# Substitutions in an antibody Fv against the HigA family addiction module antitoxin

The target is the HigA family addiction module antitoxin from Gammaproteobacteria.

Target sequence: MSVTDAAKSLGVTRTALSRILNGSTGISADMALRLEAALDTSAEMWTSMQSQYELWCASQQDRPEIKPILVHL

Starting design, VH and VL, each chain numbered sequentially from its first residue: VH: QVQLVQSGAEVKKPGASVKVSCKASGYTFTDIYIHWVRQAPGQGLEWMGTIDPYSGNTNYAQKFQGRVSMTRDTSTSTVYMELSSLRYEDTAVYYCARPYSPFYRALGLPGGGFFHYWGQGTLVTVSS VL: QSVLTQPASVSGSPGQSITISCTGTSSDIGDDDLVSWYQQHPGKAPKLMIYEDSKRPSGVSSRFSGSKSGNTASLTISGLQAEDEADYYCFSITDDDRVVFGGGTKLTVL

A model of the two together, with the target as the first chain:
Amino acid sequence: MSVTDAAKSLGVTRTALSRILNGSTGISADMALRLEAALDTSAEMWTSMQSQYELWCASQQDRPEIKPILVHL
Amino acid sequence: QVQLVQSGAEVKKPGASVKVSCKASGYTFTDIYIHWVRQAPGQGLEWMGTIDPYSGNTNYAQKFQGRVSMTRDTSTSTVYMELSSLRYEDTAVYYCARPYSPFYRALGLPGGGFFHYWGQGTLVTVSS
Amino acid sequence: QSVLTQPASVSGSPGQSITISCTGTSSDIGDDDLVSWYQQHPGKAPKLMIYEDSKRPSGVSSRFSGSKSGNTASLTISGLQAEDEADYYCFSITDDDRVVFGGGTKLTVL
């Protein structure tokens, strides 16, 4: 199966799917449901994978020092 | 972070075979395809093929079909590219490379979109 | 067969802008195909400079920009510096999922 064939089955352009596959456009809930319908997978698997990917991407960036909110209650 | 570290330079005679390794670290090895690209001296980049490190499934460029074999060892997070029946024109630097994201493999699509991470390259010289 | 066509060489002076073209068929770099650009210094692995026609990875100078119109992609380098002297390759995945590179362009900074 090609990216072109997969895009057709999902009802999107090849470019739109390619951007999702590259990780530059997120997997929306609507796309996750389309993937569930097209593949033997759950929509929740796709949204979870997207969230894990976003966390990984964010972890590559600097951020200010964060102090804990809860201290010895 | 993500690293791809390749085996050292090799000198081979015509008709021999060469096997180049690429050890991956800094990510889940089985999540993302590894691709092989070569570059002859003074020439451009040439895609050779890809391997799914989870299943071991491969897709080879037509030019190399029948001469290239890509394998992996999940216990060492290492992929291998073996090129047989070597000719003088196979003298090149061989690179392993991977895409940025895991979604190509997750959908079972053998592409990579673009290669963000590259190994340092392995020079293979074919001479008599 | 499906080789992306680049000029063999381009040159420019420090501070100038230059553009490197990359042309193919509509199936190689048409509207539905995304183009990447790689920089390669001698003895080094390629480095991704542009992806998805015009996006820069983190850490790539804004002096590098990419565009695509019709079947031609362009890499533009503004404010040329000596360290920009390198080989540049365009890259596409075609409509039938073949990986193709351009022939490469040597940039000389005079």
């Amino acid at each position: 199966m090609s990216v072109t064939d997969a895009a057709k089955s999902l009802g999107v352009t090849r470019t739109a799917l390619s951007r999702i596959l590259n990780g530059s456009t997120g997997i929306s809930a609507d796309m996750a449901l389309r993937l569930e319908a097209a593949l033997d997978t759950s929509a929740e698997m796709w949204t979870s994978m997207q969230s894990q990917y976003e966390l990984w991407c964010a972890s590559q960036q600097d951020r200010p020092e964060i102090k804990p909110i809860l201290v010895h209650l | 972070q993500v690293q791809l570290v390749q085996s050292g330079a090799e000198v081979k005679k015509p008709g021999a075979s060469v096997k180049v390794s690429c050890k991956a670290s800094g990510y889940t090895f089985t999540d993302i395809y590894i691709h092989w690209v070569r570059q002859a001296p003074g020439q451009g980049l040439e895609w050779m093929g890809t391997i799914d490190p989870y299943s071991g499934n491969t897709n080879y460029a037509q030019k190399f079909q029948g001469r290239v074999s890509m394998t992996r060892d999940t216990s060492t997070s290492t992929v291998y590219m073996e090129l047989s029946s070597l000719r003088y024109e196979d003298t090149a630097v061989y690179y392993c490379a991977r895409p940025y994201s895991p979604f190509y493999r997750a959908l079972g699509l053998p592409g990579g979109g673009f290669f963000h991470y590259w190994g340092q390259g392995t020079l293979v010289t074919v001479s008599s | 067969q499906s080789v992306l066509t680049q000029p063999a060489s381009v040159s420019g002076s420090p501070g100038q802008s230059i553009t490197i073209s990359c042309t193919g068929t509509s199936s190689d770099i048409g509207d539905d195909d995304l183009v990447s650009w790689y920089q390669q210094h001698p003895g080094k692995a390629p480095k991704l400079m542009i992806y998805e026609d015009s996006k820069r990875p983190s850490g790539v100078s804004s002096r590098f920009s990419g565009s695509k119109s019709g079947n031609t992609a362009s890499l533009t380098i503004s404010g040329l510096q000596a360290e920009d002297e390198a080989d540049y390759y365009c890259f596409s995945i075609t409509d039938d999922d073949r990986v193709v590179f351009g022939g490469g362009t040597k940039l000389t900074v005079l």

All structures and binding outcomes described here are computed by models; none is a laboratory measurement.

1. What happens to the starting design when two CDR-H3 leucines change together, VH Leu107Phe and VH Leu109Pro? Predicted affinity falls sharply, so the starting design remains the working design. Before the change, VH Leu107 sits against target Leu21, Leu35 and Trp46, while VH Leu109 covers target Met1, Val3, Ala6 and Leu21. Afterwards the model finds no placement it trusts, so no new contacts can be read. Perhaps bulky Phe or stiff Pro fits this greasy surface poorly, but the pair cannot be separated.

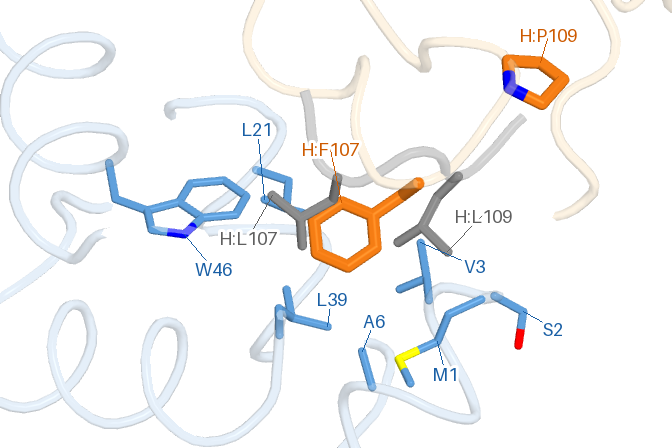
VH Leu107Phe and Leu109Pro, with the old side chains gray, the new ones orange and target residues, including Leu21 and Trp46, blue. Throughout, dashed lines are the polar contacts of just the one model drawn; the discussion ignores those that don't recur across predictions.

2. Can a shorter acid serve in CDR-L2, through VL Glu52Asp? Predicted affinity falls, and Glu52 is kept. VL Glu52 forms a salt bridge with target Arg19, lies against Arg19 and Asn22, and hydrogen-bonds to Asn22 and Ser24. Asp52 keeps both hydrogen bonds but loses Arg19 altogether, probably because its side chain is shorter. Nearby, VL Lys55 moves from Arg19 to Ser24, and the backbone hydrogen bond from VL Ile93 to target Arg14 disappears.

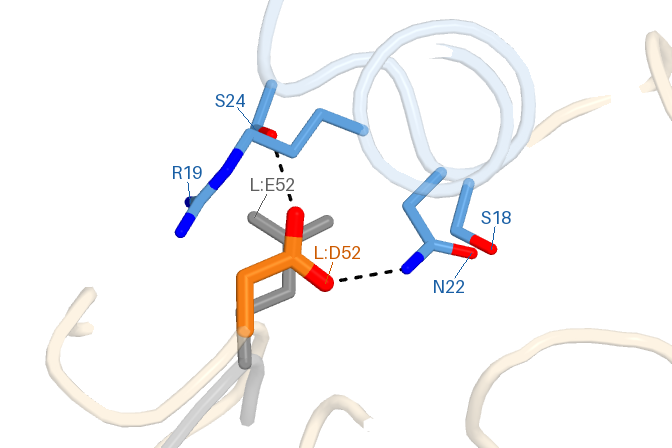
VL Glu52Asp, with target Ser18, Arg19, Asn22 and Ser24.

3. How does the working design respond to VH Phe103Gly and VH Tyr117Phe, both in CDR-H3? Its predicted affinity drops steeply, and neither substitution is carried forward. VH Phe103 is surrounded by target Leu21, Gly23, Ile27, Met49, Gln50 and Tyr53, whereas VH Tyr117 only grazes Trp56. The altered design has no reliable modelled pose. Gly has no side chain to fill the place of Phe, which is the likelier source of the loss, though the two changes are not tested apart.

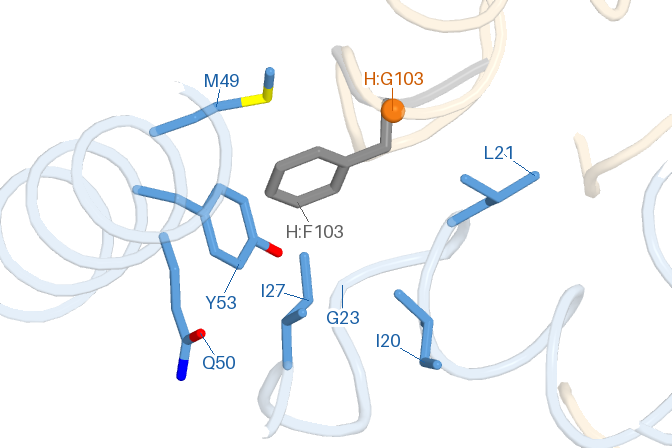
VH Phe103Gly, with target residues including Leu21, Ile27, Met49 and Tyr53.

4. Suppose an aromatic residue is removed at one CDR-H3 position and introduced at another: VH Tyr100Ile with VH Leu107Tyr. Does the exchange pay? No: predicted affinity is far lower, and the working design stands. VH Tyr100 rests on target Tyr53, Trp56 and Cys57, and VH Leu107 on Leu21, Leu35 and Trp46. The model cannot place the variant with confidence. One plausible cause is the polar hydroxyl that Tyr107 would bring to a mostly nonpolar area, but Ile100 may contribute as much.

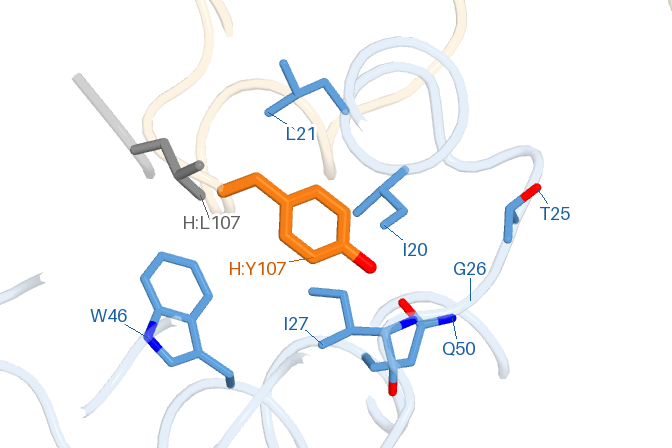
VH Leu107Tyr, laid onto the earlier design's pose, with target residues including Leu21, Ile27 and Trp46.

5. What do VH Phe114Glu, in CDR-H3, and VL Ile93Val, in CDR-L3, do together? Predicted affinity rises, and both enter the working design. VH Phe114 lies against target Asn22; Glu114 keeps that contact and adds a hydrogen bond, a reasonable match of polar with polar. VL Val93 loses the backbone hydrogen bond to Arg14 that Ile93 makes. Other contacts go too: VH Leu109 with Met1, and VL Asp32 and Asp33 with Arg14. The gain therefore belongs to the pair, not demonstrably to Glu114.

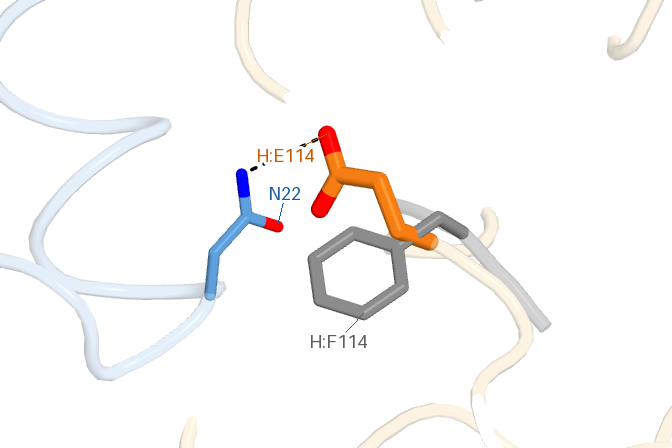
VH Phe114Glu, with target Asn22.

6. Would a smaller nonpolar residue do at the centre of CDR-H3, with VH Phe103Leu alone? Predicted affinity falls sharply, and Phe103 stays. Leu103 still touches target Leu21 and Met49 but gives up Gly23, Ile27, Gln50 and Tyr53. Its neighbors loosen as well: VH Ser101 and Pro102 leave Tyr53, and VH Ala106 leaves Trp46. A regained salt bridge between VL Asp33 and target Arg14 does not compensate. Since this substitution stands alone, the loss is its own; the likely reason is that Leu is too small to replace the aromatic ring.

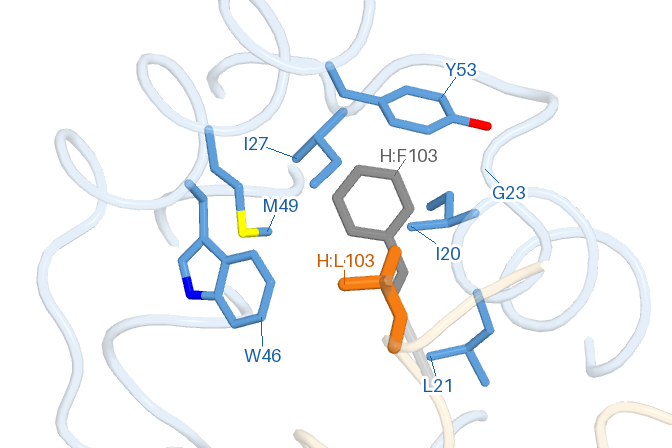
VH Phe103Leu, with target residues including Leu21, Ile27, Met49 and Tyr53.

7. How does the working design fare with VH Tyr100His, in CDR-H3, and VL Asp32Glu, in CDR-L1? Predicted affinity rises, and both substitutions are carried forward. VH His100 remains against target Tyr53 and Trp56, lets go of Cys57 and gains a hydrogen bond to Tyr53. VL Glu32 keeps its contact with Arg14 and its backbone hydrogen bond to Thr15, while its side chain adds hydrogen bonds to Arg14 and Thr15. Extra polar pairing may explain the rise, but how much each residue supplies is unknown.

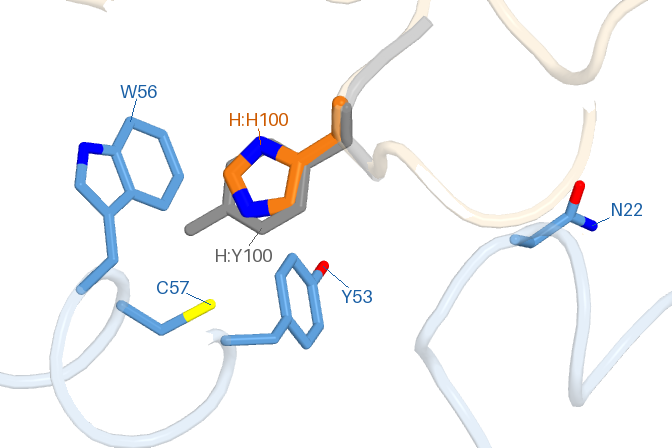
VH Tyr100His, with target Asn22, Tyr53, Trp56 and Cys57.

8. VL Lys55 has the same charge as nearby target Arg19. What if it is reversed by VL Lys55Asp, in CDR-L2, alongside VH Glu114Asn, in CDR-H3? Predicted affinity barely moves, and the working design is left unchanged. VL Asp55 does form a salt bridge with Arg19, though the hydrogen bond from Lys55 to Ser24 is lost. VH Asn114 retains the hydrogen bond to target Asn22. Small contacts shift elsewhere: VL Tyr51 gains Ser24, VH Ser101 leaves Asn22, and VL Asp31 loses Thr15. The contacts do not show why the new salt bridge brings no net benefit.

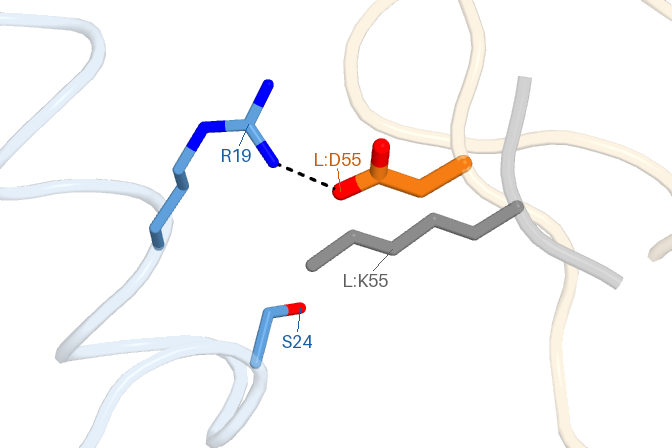
VL Lys55Asp, with target Arg19 and Ser24.

9. What follows from pairing VH Phe103Leu, in CDR-H3, with VL Glu52Lys, in CDR-L2? Predicted affinity falls sharply; the working design keeps Phe103 and Glu52. The model offers no dependable pose, so the fate of their contacts is unknown. Leu103 alone is already costly in trial 6. Lys52 would also put a positive charge where Glu52 pairs with target Arg19, a likely source of repulsion, but its separate cost is not shown.

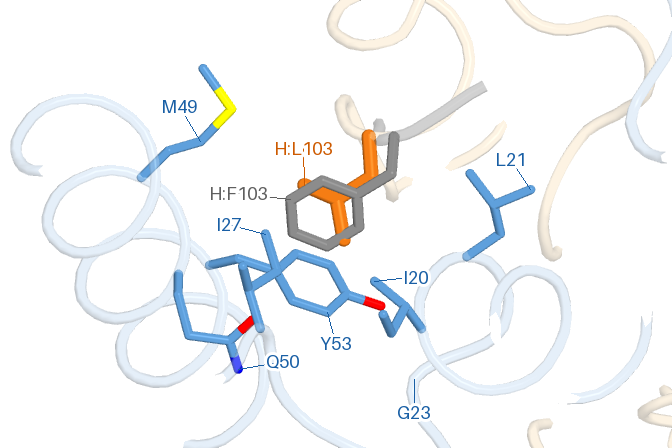
VH Phe103Leu, with target residues including Leu21, Ile27, Met49 and Tyr53.

10. Can VH Ser101Gln, in CDR-H3, and VL Asp97His, in CDR-L3, be accommodated together? Predicted affinity is much reduced, and neither is kept. VH Ser101 hydrogen-bonds to the backbone of target Leu21 and touches Asn22 and Tyr53. VL Asp97 bonds to the backbone of Val3, touches Ser2 and Val3, and forms a salt bridge with Arg14. No trustworthy pose emerges for the variant. His lacks the firm negative charge that Asp offers Arg14, which may matter, but the larger Gln101 could be equally to blame.

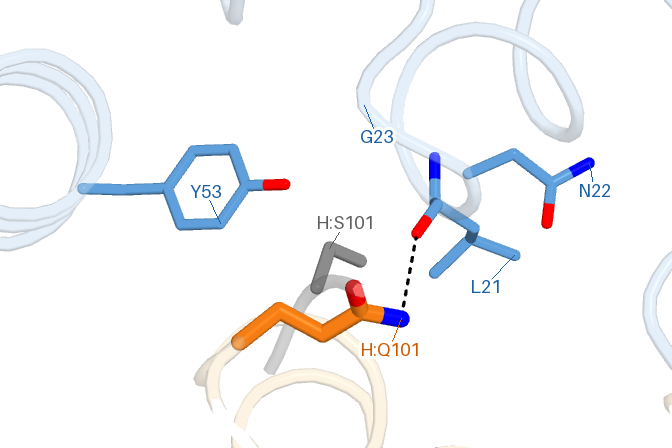
VH Ser101Gln, with target Leu21, Asn22, Gly23 and Tyr53.

11. What does a flexible, nonpolar side chain do in CDR-H3, with VH Leu107Met as the only substitution? Predicted affinity rises, and Met107 joins the working design. It keeps target Leu21, Leu35 and Trp46 and reaches Leu39 as well. VL Lys55 gains contact with Ser24, while VH Leu109 loses Val3. The longer side chain probably covers more of this nonpolar patch, and here the benefit can be assigned to a single change.

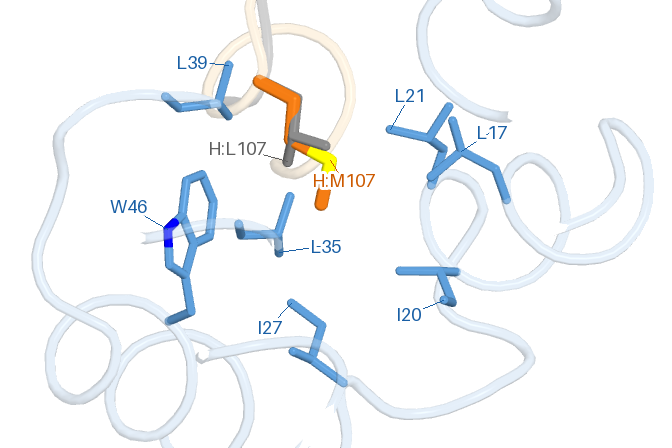
VH Leu107Met, with target residues including Leu21, Leu35, Leu39 and Trp46.

12. Is there room for more bulk with VH Ala106Ile, in CDR-H3, and VL Leu34Ile, in CDR-L1? Predicted affinity falls sharply, so both original residues stay. Yet VH Ile106 still touches target Trp46 and Met49, as Ala106 does, and VL residue 34 makes only slight contacts before and after. VL Asp95 loses a backbone hydrogen bond to Arg14, and VL Lys55 is no longer close to Arg19. These changes do not account for so large a drop; crowding by the bigger Ile106 is possible but unproven.

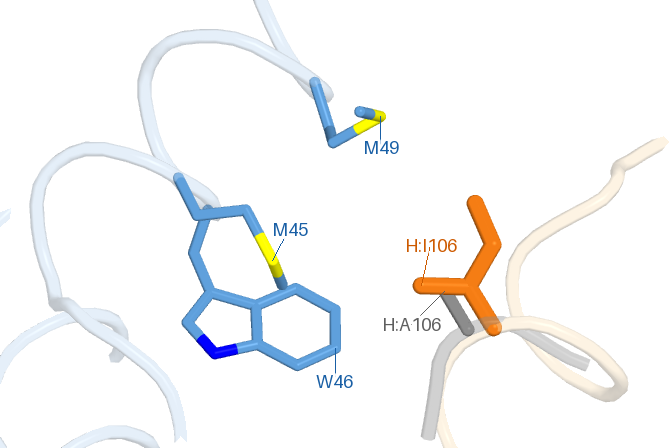
VH Ala106Ile, with target Met45, Trp46 and Met49.

13. How does the working design take VH Phe103Leu, in CDR-H3, together with VL Lys55Gln, in CDR-L2? Predicted affinity falls steeply, and both are set aside. VH Leu103 holds only target Leu21 and Ile27 from the set around Phe103. VH His100 loses its hydrogen bond to Tyr53 and its contacts with Tyr53 and Trp56, while VL Gln55 finds no lasting partner. A new contact between VH Pro110 and Ser2 is little recompense. The smaller Leu again seems a poor substitute for Phe, but Gln55 cannot be judged from this pair.

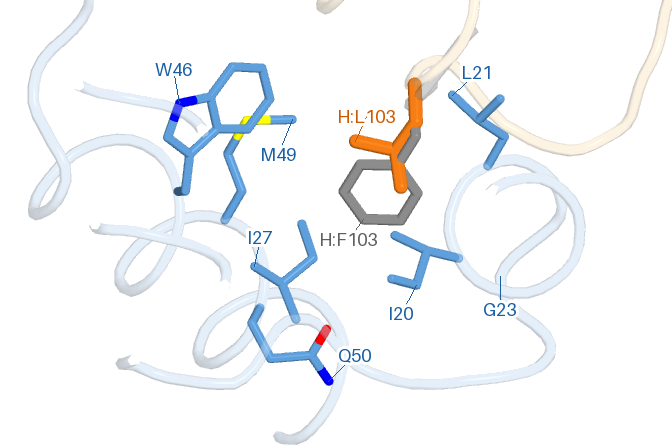
VH Phe103Leu, with target residues including Leu21, Ile27, Met49 and Gln50.

14. Could a long, charged residue replace the central aromatic one, with VH Phe103Arg, in CDR-H3, and VL Thr94Gly, in CDR-L3? Predicted affinity falls sharply, and the working design holds. VH Arg103 gains hydrogen bonds to the backbone of target Ile20 and Thr25 and to Gln50, and still touches Leu21 and Ile27. It loses Gly23, Met49 and Tyr53, while VH His100 and Ser101 also lose contacts with Tyr53. VL Gly94 preserves the backbone hydrogen bond to Arg14. A charged group is probably ill suited to this largely nonpolar site, even with new hydrogen bonds.

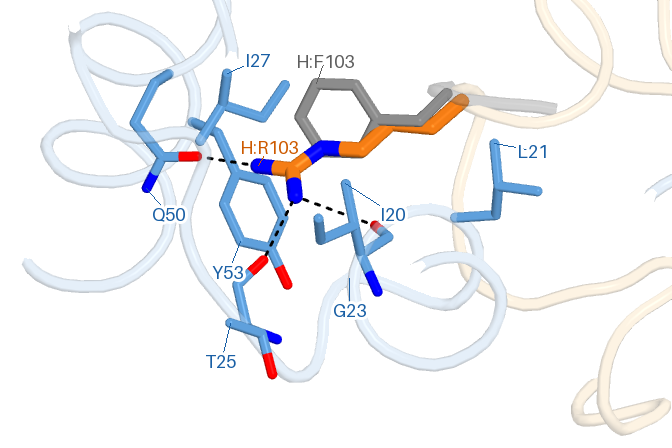
VH Phe103Arg, with target residues including Leu21, Thr25, Ile27, Gln50 and Tyr53.

15. What if CDR-H3 is filled further, with VH Met107Trp and VH Leu109Ile? Predicted affinity falls sharply, and Met107 and Leu109 remain. VH Trp107 touches a wider nonpolar set, including target Leu10, Leu17, Ile20 and Ile27, but not Leu39. VH Ile109 gains Val3 and loses Met1 and Ala6. VL Asp33 and Asp95 gain salt bridges with Arg14, whereas VL Glu32 loses its side-chain hydrogen bonds to Thr15. The contact pattern alone does not explain the fall; Trp may be too large to fit without strain.

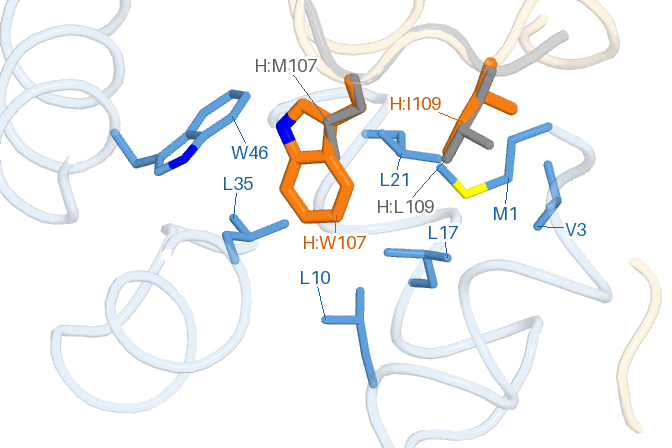
VH Met107Trp and Leu109Ile, with target residues including Met1, Val3, Leu21, Leu35 and Trp46.

The best design overall is the one reached in trial 11. It carries VH Tyr100His, Leu107Met and Phe114Glu with VL Asp32Glu and Ile93Val, and its predicted affinity is far above that of the starting design.

Final design, VH and VL: VH: QVQLVQSGAEVKKPGASVKVSCKASGYTFTDIYIHWVRQAPGQGLEWMGTIDPYSGNTNYAQKFQGRVSMTRDTSTSTVYMELSSLRYEDTAVYYCARPHSPFYRAMGLPGGGEFHYWGQGTLVTVSS VL: QSVLTQPASVSGSPGQSITISCTGTSSDIGDEDLVSWYQQHPGKAPKLMIYEDSKRPSGVSSRFSGSKSGNTASLTISGLQAEDEADYYCFSVTDDDRVVFGGGTKLTVL

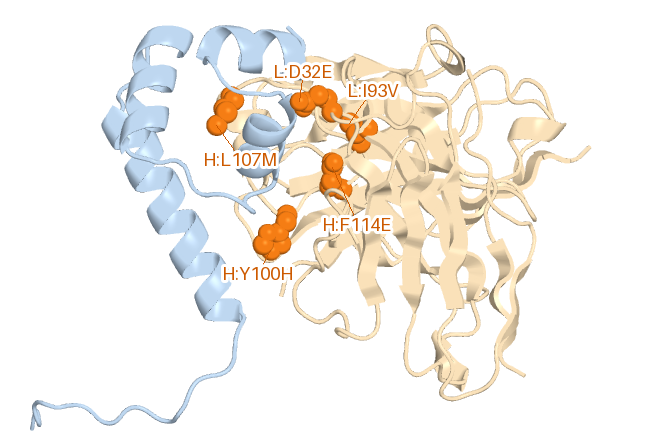
The whole final complex, with the target pale blue, the binder pale orange and the side chains that differ from the start shown as orange spheres.

What, then, does this target want from a binder? The predictions favor a CDR-H3 built around Phe103, set among target Leu21, Ile27, Met49 and Tyr53. Leu alone is much worse there, and Gly and Arg fail in pairs. At VH 107 they favor a flexible, nonpolar side chain: Met improves on Leu by itself, while Phe, Tyr and Trp all fail, each alongside another substitution. VH 100 suits an aromatic residue that can also hydrogen-bond to Tyr53, and VH 114 a polar one facing Asn22, though both gains come in pairs. In VL, Glu52 is best kept long and acidic for Arg19; Asp is worse alone. An acid at VL 32 near Arg14 and Thr15 looks helpful, and Asp97 is prudently retained for Arg14, but neither is tested alone. The predictions advise against shrinking or charging position 103 and against aromatic bulk at 107, and they urge caution with added bulk at VH 101 and 106. They also warn that new contacts, even salt bridges, do not guarantee a gain.